Mutating a minibinder against a PadR family regulator

A tyrosine on one of the target's helices was the landmark of this site, with several binder side chains gathered around it. The target was a bacterial PadR family transcriptional regulator, and the binder a helical protein of 94 residues. All structures and effects described here were computed by structure prediction, and none was measured.

Target sequence: MTDKTKTTDSNIRAQMRKGILEYCVLLLLSRQRAYPSDIINGLSEASLIVVEGTLYTLLNRLRKEGKLNHEWEESPKGPPRKYYFITDVGKDTLEEMSEAWDEIVANVNHFRNMQ

Starting binder: SFERPLRYAKYYAKYEVKNVLEGKIGVDLSEEYKKIKKALEALGKGDKNAKEVVKEVKQEILKKFDLSKDNKQILAYFFEELIEDVEDVLKAMQ

Predicted complex (target, then binder):
């Protein structure tokens, strides 16, 4: 019974979260660069994704679209590491997404507050 | 010089593909890593076939293991990153 209930709740949450994952990735990277594992773990711990493959596919797409890029970081004492950072294209996209998000919130609140 | 991008590709193959990817998709990639490692060593000696070897190894993994859709997406990400690292080496050799 838990599996059925958990699956049903997961589908509802996944449907409602659809389309905001890119926004959350850009928000995270707008504050600081990050390793891919930090992005994936952070979004998974926040329950924004259930299936890691979705995030990996998204990261690859955002990089190919020029919204993110990666770069090797040299280390004097250990192996180099690859990190992701937001680009100017990504920052412009983030601004547009923030405006759209504000509109969505206002519209949803309107319906929620209807008598 | 191609030594730095080659070192990056070797580190990615060992630490990300062999260790991290293997753990996420739950299979033993030791044989596949050995092929990639050999191809990257040959690349450092001028044998420019590493990109094709990496692509072939990805297909071998897909045929050898019955991966879920999620695991296929994870595999695709790691191999695309490795291919780009190999491309950086090839560009540096030009």
């Amino acid at each position: 019974m838990t599996d059925k209930t958990k699956t049903t709740d997961s589908n509802i949450r996944a449907q409602m979260r659809k389309g905001i994952l890119e926004y959350c990735v850009l928000l995270l990277l707008s504050r600081q660069r990050a390793y891919p594992s930090d992005i994936i773990n952070g979004l998974s711990e926040a329950s924004l994704i259930v299936v890691e493959g979705t995030l990996y596919t998204l990261l690859n797409r955002l990089r190919k679209e020029g919204k993110l890029n990666h770069e090797w970081e040299e280390s004097p004492k250990g192996p180099p590491r690859k990190y992701y950072f937001i680009t100017d294209v990504g920052k412009d996209t983030l601004e547009e997404m923030s405006e759209a998000w504000d509109e969505i919130v206002a519209n949803v609140n309107h319906f929620r507050n209807m008598q | 010089s191609f030594e730095r991008p080659l070192r990056y590709a070797k580190y990615y193959a060992k630490y990300e593909v062999k260790n991290v990817l293997e753990g996420k998709i739950g299979v033993d990639l030791s044989e596949e890593y050995k092929k990639i490692k050999k191809a990257l060593e040959a690349l450092g000696k001028g044998d420019k076939n590493a990109k094709e070897v990496v692509k072939e190894v990805k297909q071998e993994i897909l045929k050898k293991f019955d991966l879920s859709k999620d695991n296929k997406q994870i595999l695709a990400y790691f191999f695309e990153e490795l291919i780009e690292d190999v491309e950086d080496v090839l560009k540096a050799m030009q």

The binder's helix 4 lay across that tyrosine, Tyr56, and reached the target's basic Arg63, Lys64 and Lys82. Helix 1 covered the target's Trp72 and a loop bearing Glu74, Pro79 and Pro80. Each trial mutated the running best, initially the starting binder, and was compared with it.

In trial 1, Arg4→Met left the modelled interface essentially unchanged. This helix 1 arginine had formed a salt bridge with the target's Glu74, which methionine only grazed. The binder's Arg7 also paired with Glu74, perhaps making a second bridge dispensable. Arg4 stayed.

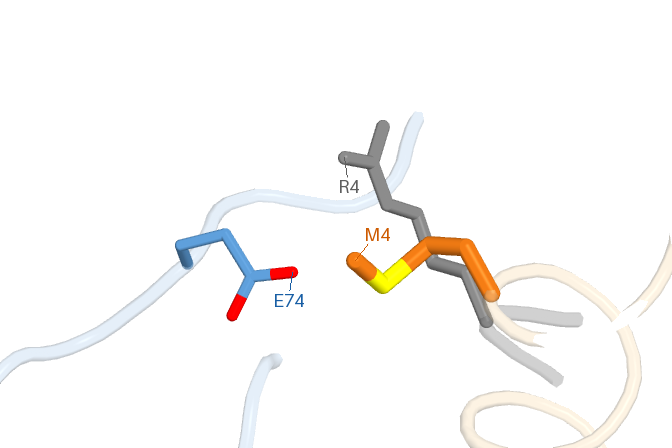
Arg4→Met beside the target's Glu74, with the old side chain gray, the new one orange and target residues blue, as in all close-ups. Dashes in these pictures mark polar contacts in a single prediction; the text counts only contacts that most of the models share.

Trial 2 made Lys24→Phe + Ile74→Thr, and the modelled interface deteriorated sharply. On helix 1, phenylalanine touched the target's Glu52 and Tyr56 but lacked lysine's salt bridge to Glu52. On helix 4, threonine stayed against Tyr56 and hydrogen-bonded to the target's Gly53 backbone, while the binder's Asp70 lost its own bond there. Either mutation could have been responsible.

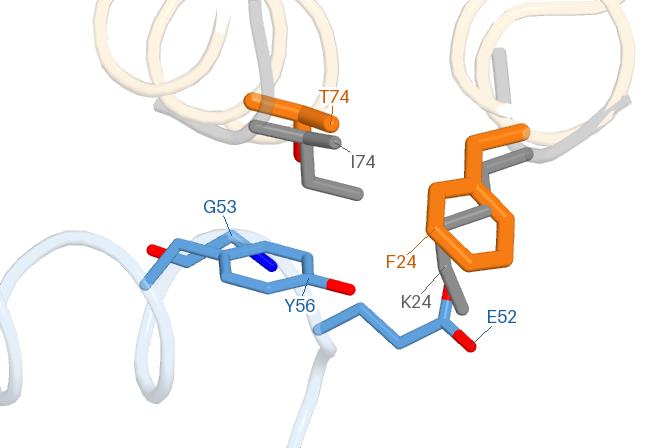
Lys24→Phe + Ile74→Thr with the target's Glu52, Gly53 and Tyr56.

With Arg4→Lys + Phe78→His in trial 3, the modelled interface deteriorated. Lysine gave up the bridge to the target's Glu74. Histidine still lay against the target's Tyr56, but the binder's Lys24 no longer did. Since that bridge had been expendable in trial 1, the more polar ring beside Tyr56 was the likelier culprit.

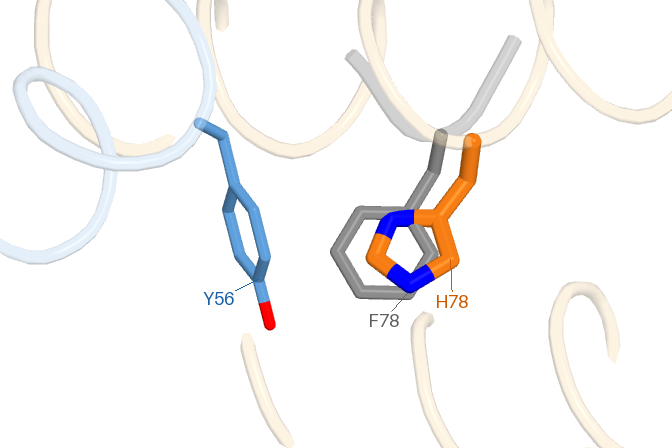
Phe78→His against the target's Tyr56.

Trial 4, Asp70→Tyr + Glu80→Tyr, brought a large deterioration of the modelled interface. On helix 4, Asp70 had touched the target's Val51 and bonded to its Gly53 backbone, while Glu80 had paired with its Lys64. The variant could not be placed reliably, so what the tyrosines did was unknown.

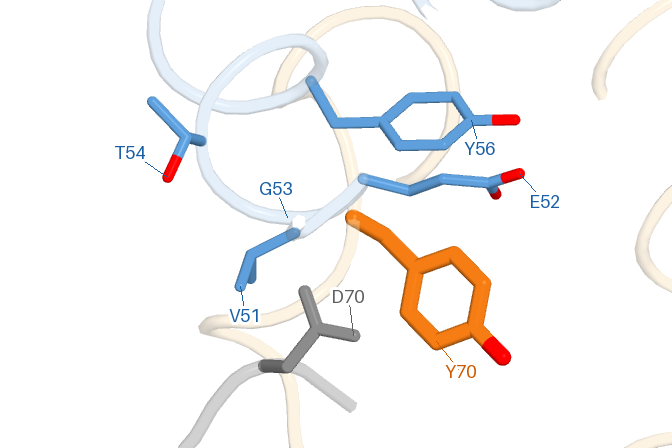
Asp70→Tyr, laid onto the earlier design's pose, near the target's Val51, Gly53 and Tyr56.

In trial 5, Tyr11→Ser improved the modelled interface. The helix 1 tyrosine had rested on the target's Pro79 and Pro80, whereas serine touched only Pro80. A smaller side chain may have let the loop settle more comfortably, though the contacts alone did not explain the gain. This became the running best.

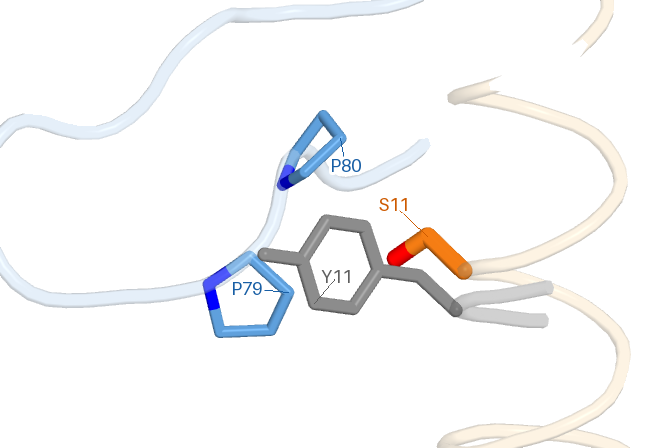
Tyr11→Ser beside the target's Pro79 and Pro80.

Lys24→Tyr, in trial 6, made the modelled interface deteriorate badly. Tyrosine lay against the target's Glu52 and Tyr56 and hydrogen-bonded to the latter, and the binder's Ile74 gained contact with the target's Gly53. These additions apparently could not offset exchanging a flexible, salt-bridging lysine for a bulky neutral ring.

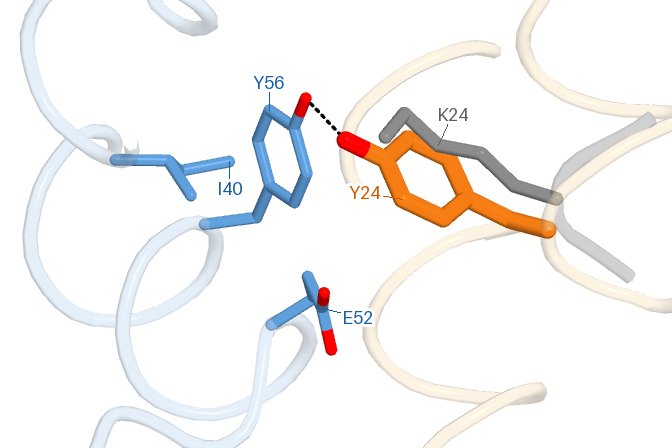
Lys24→Tyr among the target's Ile40, Glu52 and Tyr56.

Trial 7 combined Tyr12→Gln + Asp70→Leu, and the modelled interface deteriorated steeply. On helix 1, glutamine kept tyrosine's contact with the target's Trp72 but not with its Lys82. Leucine still touched the target's Val51 but had no side-chain acceptor for the Gly53 backbone, and the binder's Gln73 also left Gly53. The two effects could not be separated here.

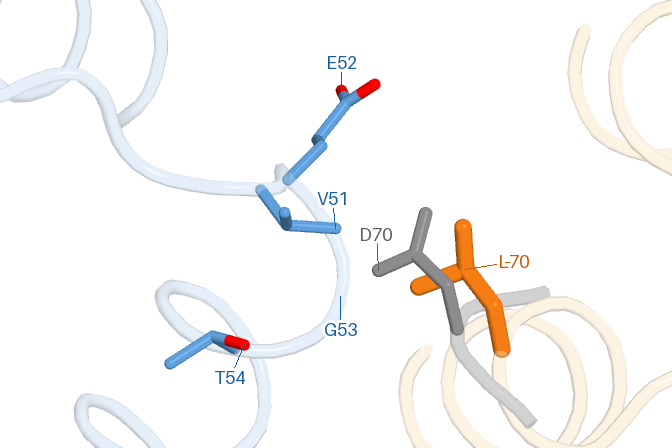
Asp70→Leu beside the target's Val51, Glu52, Gly53 and Thr54.

After Glu80→Ser in trial 8, the modelled interface held steady. The salt bridge to the target's Lys64 gave way to hydrogen bonds with its Asn60 and Arg63, seemingly an even trade along that polar helix. Glu80 was retained.

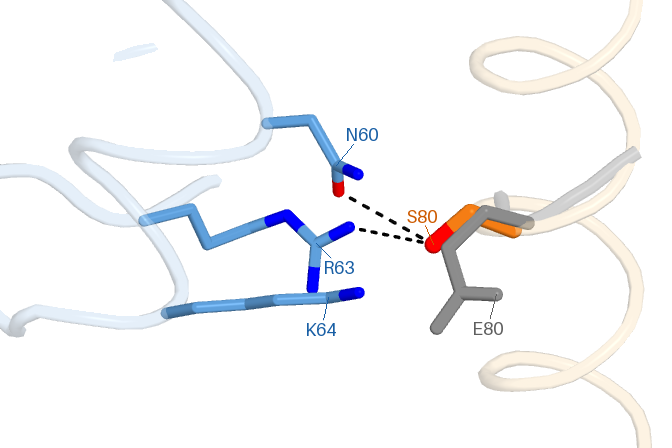
Glu80→Ser facing the target's Asn60, Arg63 and Lys64.

Trial 9, Glu81→Asn, made little difference to the modelled interface. This helix 4 glutamate had bridged the target's Arg63 and Lys82 and hydrogen-bonded to its His70 and Tyr84. Asparagine bonded only to Lys82, while the binder's Tyr77 gained contact with the target's Asn60. The contacts did not make clear why so much could be lost so cheaply. Glu81 stayed.

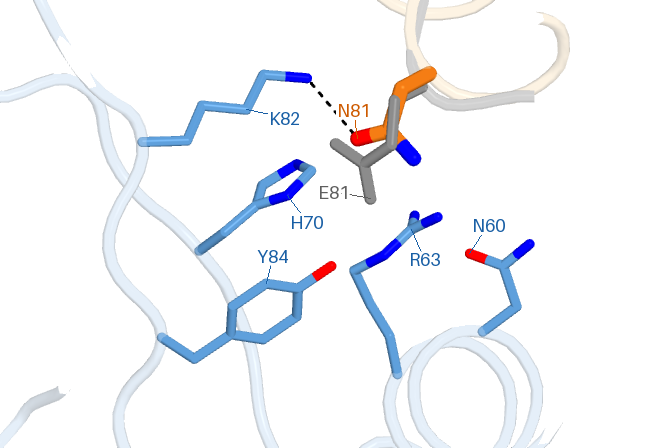
Glu81→Asn among the target's Arg63, His70, Lys82 and Tyr84.

With Tyr15→Val + Glu84→Ser in trial 10, the modelled interface improved. On helix 1, valine kept tyrosine's contact with the target's Pro79. On helix 4, serine replaced salt bridges to the target's Arg63 and Lys64 with a hydrogen bond to its His70. The binder's Glu80 also gained contact with the target's Asn60, and its Asp85 a hydrogen bond to Trp72. Smaller side chains may have allowed closer seating, but neither could be credited alone. Both joined Ser11 in the running best.

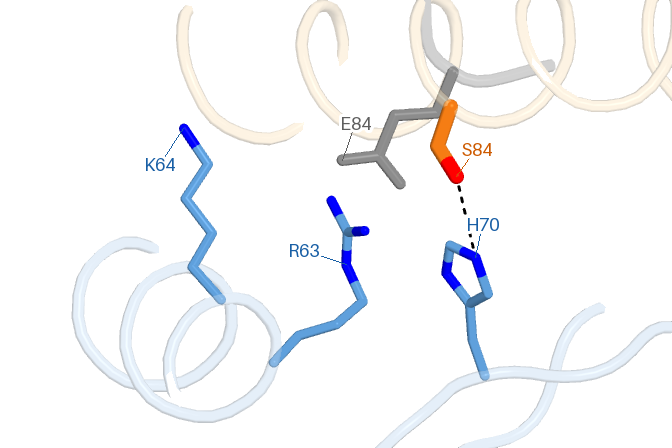
Glu84→Ser with the target's Arg63, Lys64 and His70.

Trial 11 made Val15→Phe + Glu81→Ala, and the modelled interface deteriorated greatly. Phenylalanine still met the target's Pro79, but alanine shed the whole Glu81 network and only brushed the target's Lys82. The new hydrogen bonds from the binder's Ser84 and Asp85 vanished too. Lost polar contacts were a plausible cause, although the restored ring might have contributed.

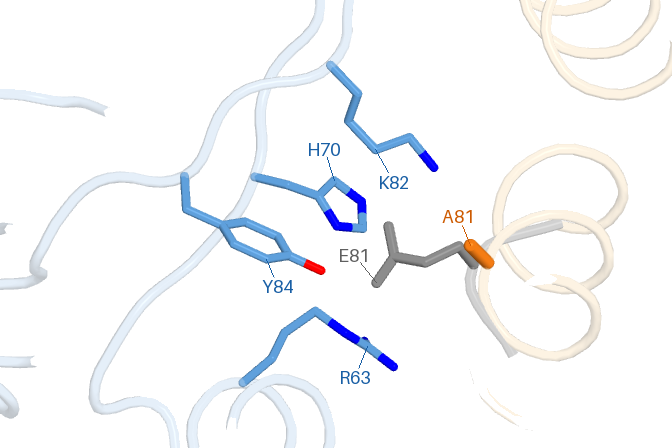
Glu81→Ala with the target's Arg63, His70, Lys82 and Tyr84.

For Lys24→Phe + Gln73→Thr, trial 12, the deterioration of the modelled interface was severe, and no trustworthy arrangement emerged. The mutations removed the lysine paired with the target's Glu52 and the helix 4 glutamine resting on its Gly53. This echoed the other aromatics at binder position 24, without clearing the threonine.

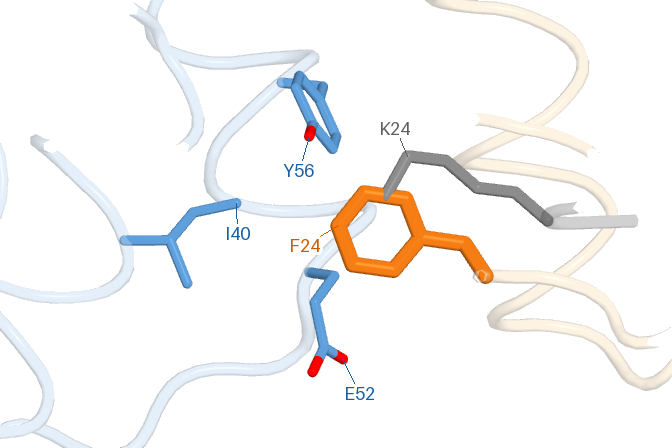
Lys24→Phe near the target's Ile40, Glu52 and Tyr56.

In trial 13, Asp70→Leu on its own made the modelled interface deteriorate drastically, leaving the binder's placement uncertain. Leucine is close to aspartate in shape but nonpolar, which suggested that the bond to the target's Gly53 backbone mattered more than covering Val51. This mutation could have sufficed for the loss in trial 7.

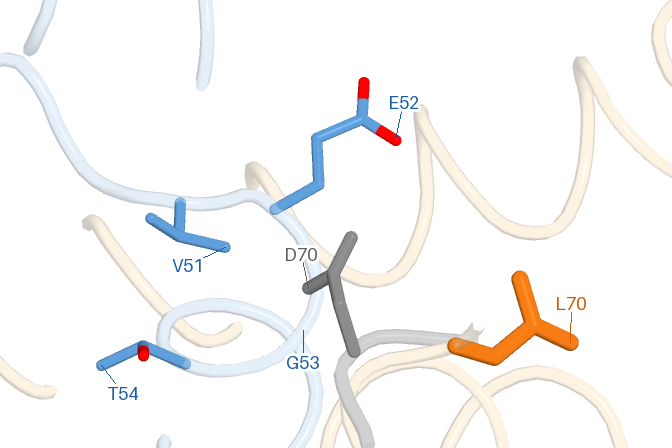
Asp70→Leu, laid onto the earlier design's pose, beside the target's Val51 and Gly53.

Trial 14 paired Ile74→Leu + Glu81→Asn, and the modelled interface deteriorated. Leucine kept contact with the target's Tyr56 and also reached its Glu52. Asparagine hydrogen-bonded to the target's His70 and Lys82 but made no salt bridges. Its earlier neutrality cast suspicion on leucine, although Glu81 might have mattered more since trial 10.

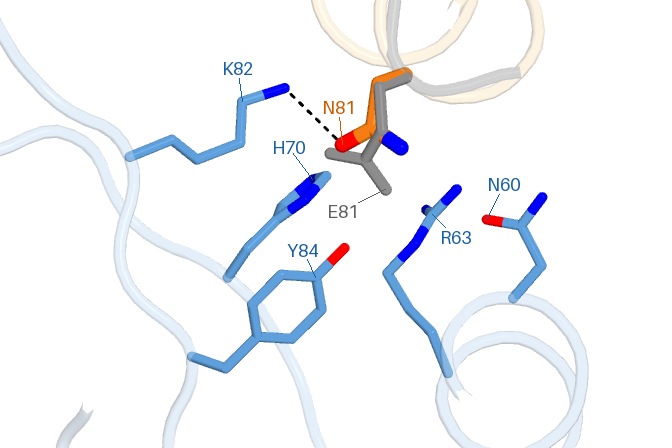
Glu81→Asn with the target's Asn60, Arg63, His70, Lys82 and Tyr84.

Asp70→Trp, in trial 15, caused a large deterioration of the modelled interface, with no dependable binding geometry. Like leucine and tyrosine, tryptophan put a largely nonpolar group where a compact carboxylate had met the target's Gly53 backbone, and probably could not substitute for it.

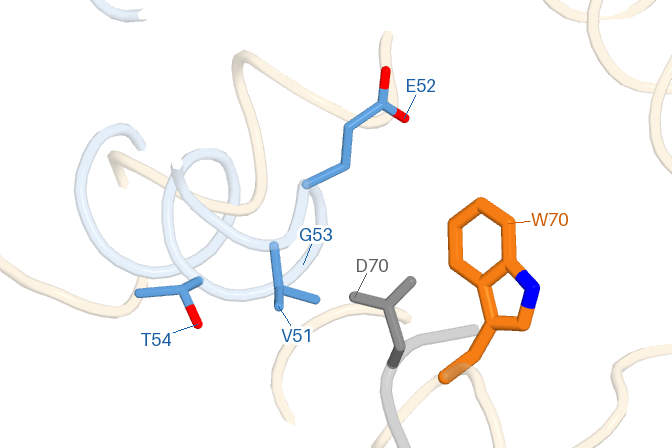
Asp70→Trp, laid onto the earlier design's pose, near the target's Val51, Gly53 and Thr54.

With Val15→Arg + Ser84→Asn in trial 16, the modelled interface deteriorated heavily. Arginine left the target's Pro79 and lay against the target's Arg81, bringing like charges together. Asparagine lost serine's bond to the target's His70 and scarcely reached Arg63, and the binder's Glu80, Glu81 and Asp85 each lost a contact. Repulsion, a disturbed helix 4, or both could have been at work.

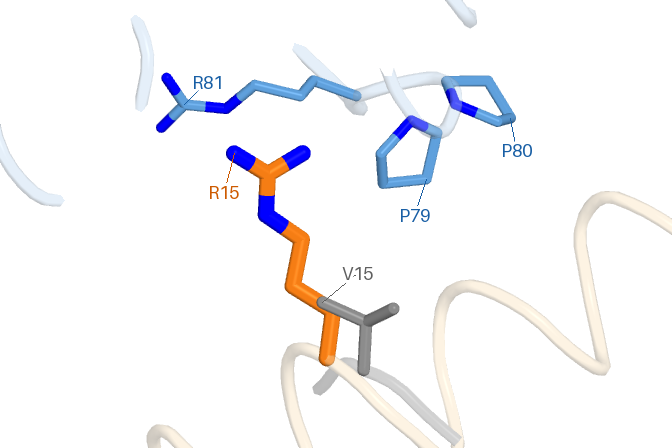
Val15→Arg beside the target's Pro79, Pro80 and Arg81.

Trial 17 made Glu81→Asp, and the modelled interface deteriorated. Aspartate kept the salt bridge to the target's Lys82 but lost Arg63, His70 and Tyr84, and the binder's Ser84 and Asp85 lost their hydrogen bonds. Glutamate's reach seemed useful in this design, though the equally short asparagine had been tolerated before trial 10.

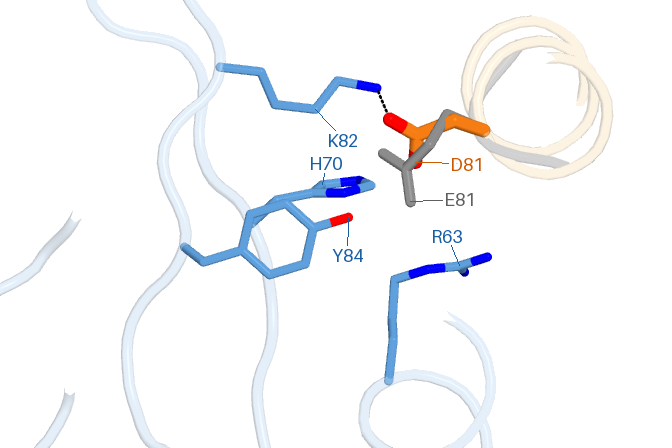
Glu81→Asp among the target's Arg63, His70, Lys82 and Tyr84.

Lys24→Glu, in trial 18, also made the modelled interface deteriorate. The salt bridge became a close approach of like charges at the target's Glu52, and contact with its Tyr56 disappeared. The penalty was smaller than with tyrosine, hinting that bulk mattered here as well as charge.

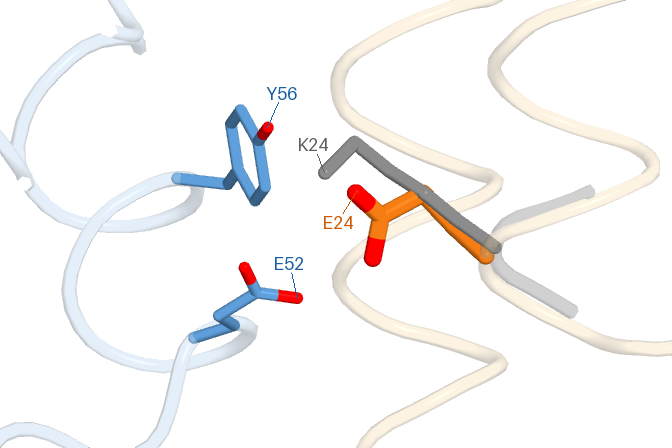
Lys24→Glu beside the target's Glu52 and Tyr56.

In trial 19, Asp85→Met made the modelled interface deteriorate sharply. Methionine still lay on the target's Trp72 but lost the hydrogen bond to it and the salt bridge to Lys82. Contacts shifted elsewhere too: the binder's Arg4 regained its bridge to the target's Glu74, while its Ser11 left Pro80 and its Tyr12 left Lys82. This helix 4 position apparently needed polar bonding as well as packing.

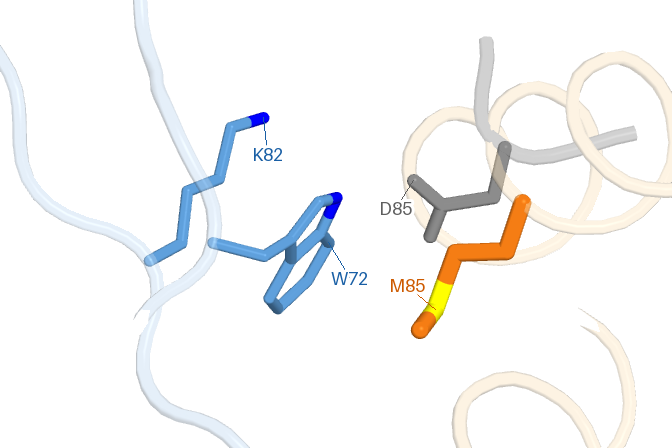
Asp85→Met with the target's Trp72 and Lys82.

The best design overall came from trial 10 and carried Tyr11→Ser + Tyr15→Val + Glu84→Ser. Its modelled interface was confidently predicted and greatly improved over the start.

Final binder: SFERPLRYAKSYAKVEVKNVLEGKIGVDLSEEYKKIKKALEALGKGDKNAKEVVKEVKQEILKKFDLSKDNKQILAYFFEELISDVEDVLKAMQ

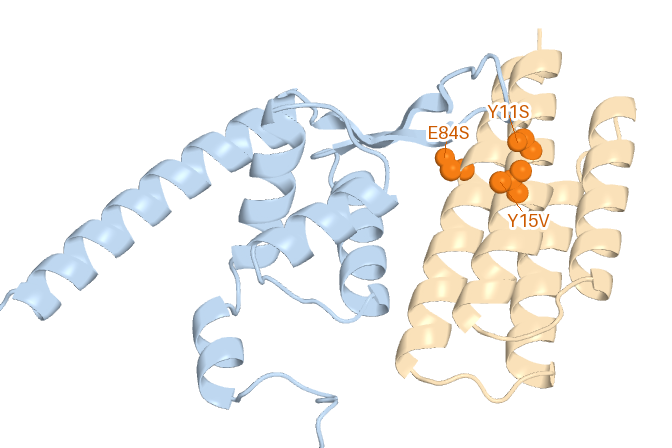
The final complex, with the target pale blue, the binder pale orange and side chains that differ from the start as orange spheres.

The predictions favored a binder with three polar anchors: Lys24 paired with the target's Glu52, Asp70 bonded to its Gly53 backbone, and Asp85 engaging its Trp72 and Lys82. Glutamate was the safest choice at binder position 81, facing the target's Arg63, His70, Lys82 and Tyr84. The binder's Ile74, Tyr77 and Phe78 covered the target's Tyr56, and its Tyr8 and Tyr12 covered Trp72, although none of these was tested alone. Positions 4 and 80 each tolerated a neutral replacement.

The predictions also favored small side chains at binder positions 11 and 15, against the target's proline loop, and serine at 84, with the evidence for 15 and 84 coming only as a pair. They argued against aromatics or an acid at 24, hydrophobic side chains at 70 or 85, aspartate at 81 and, less certainly, a positive charge near the target's Arg81.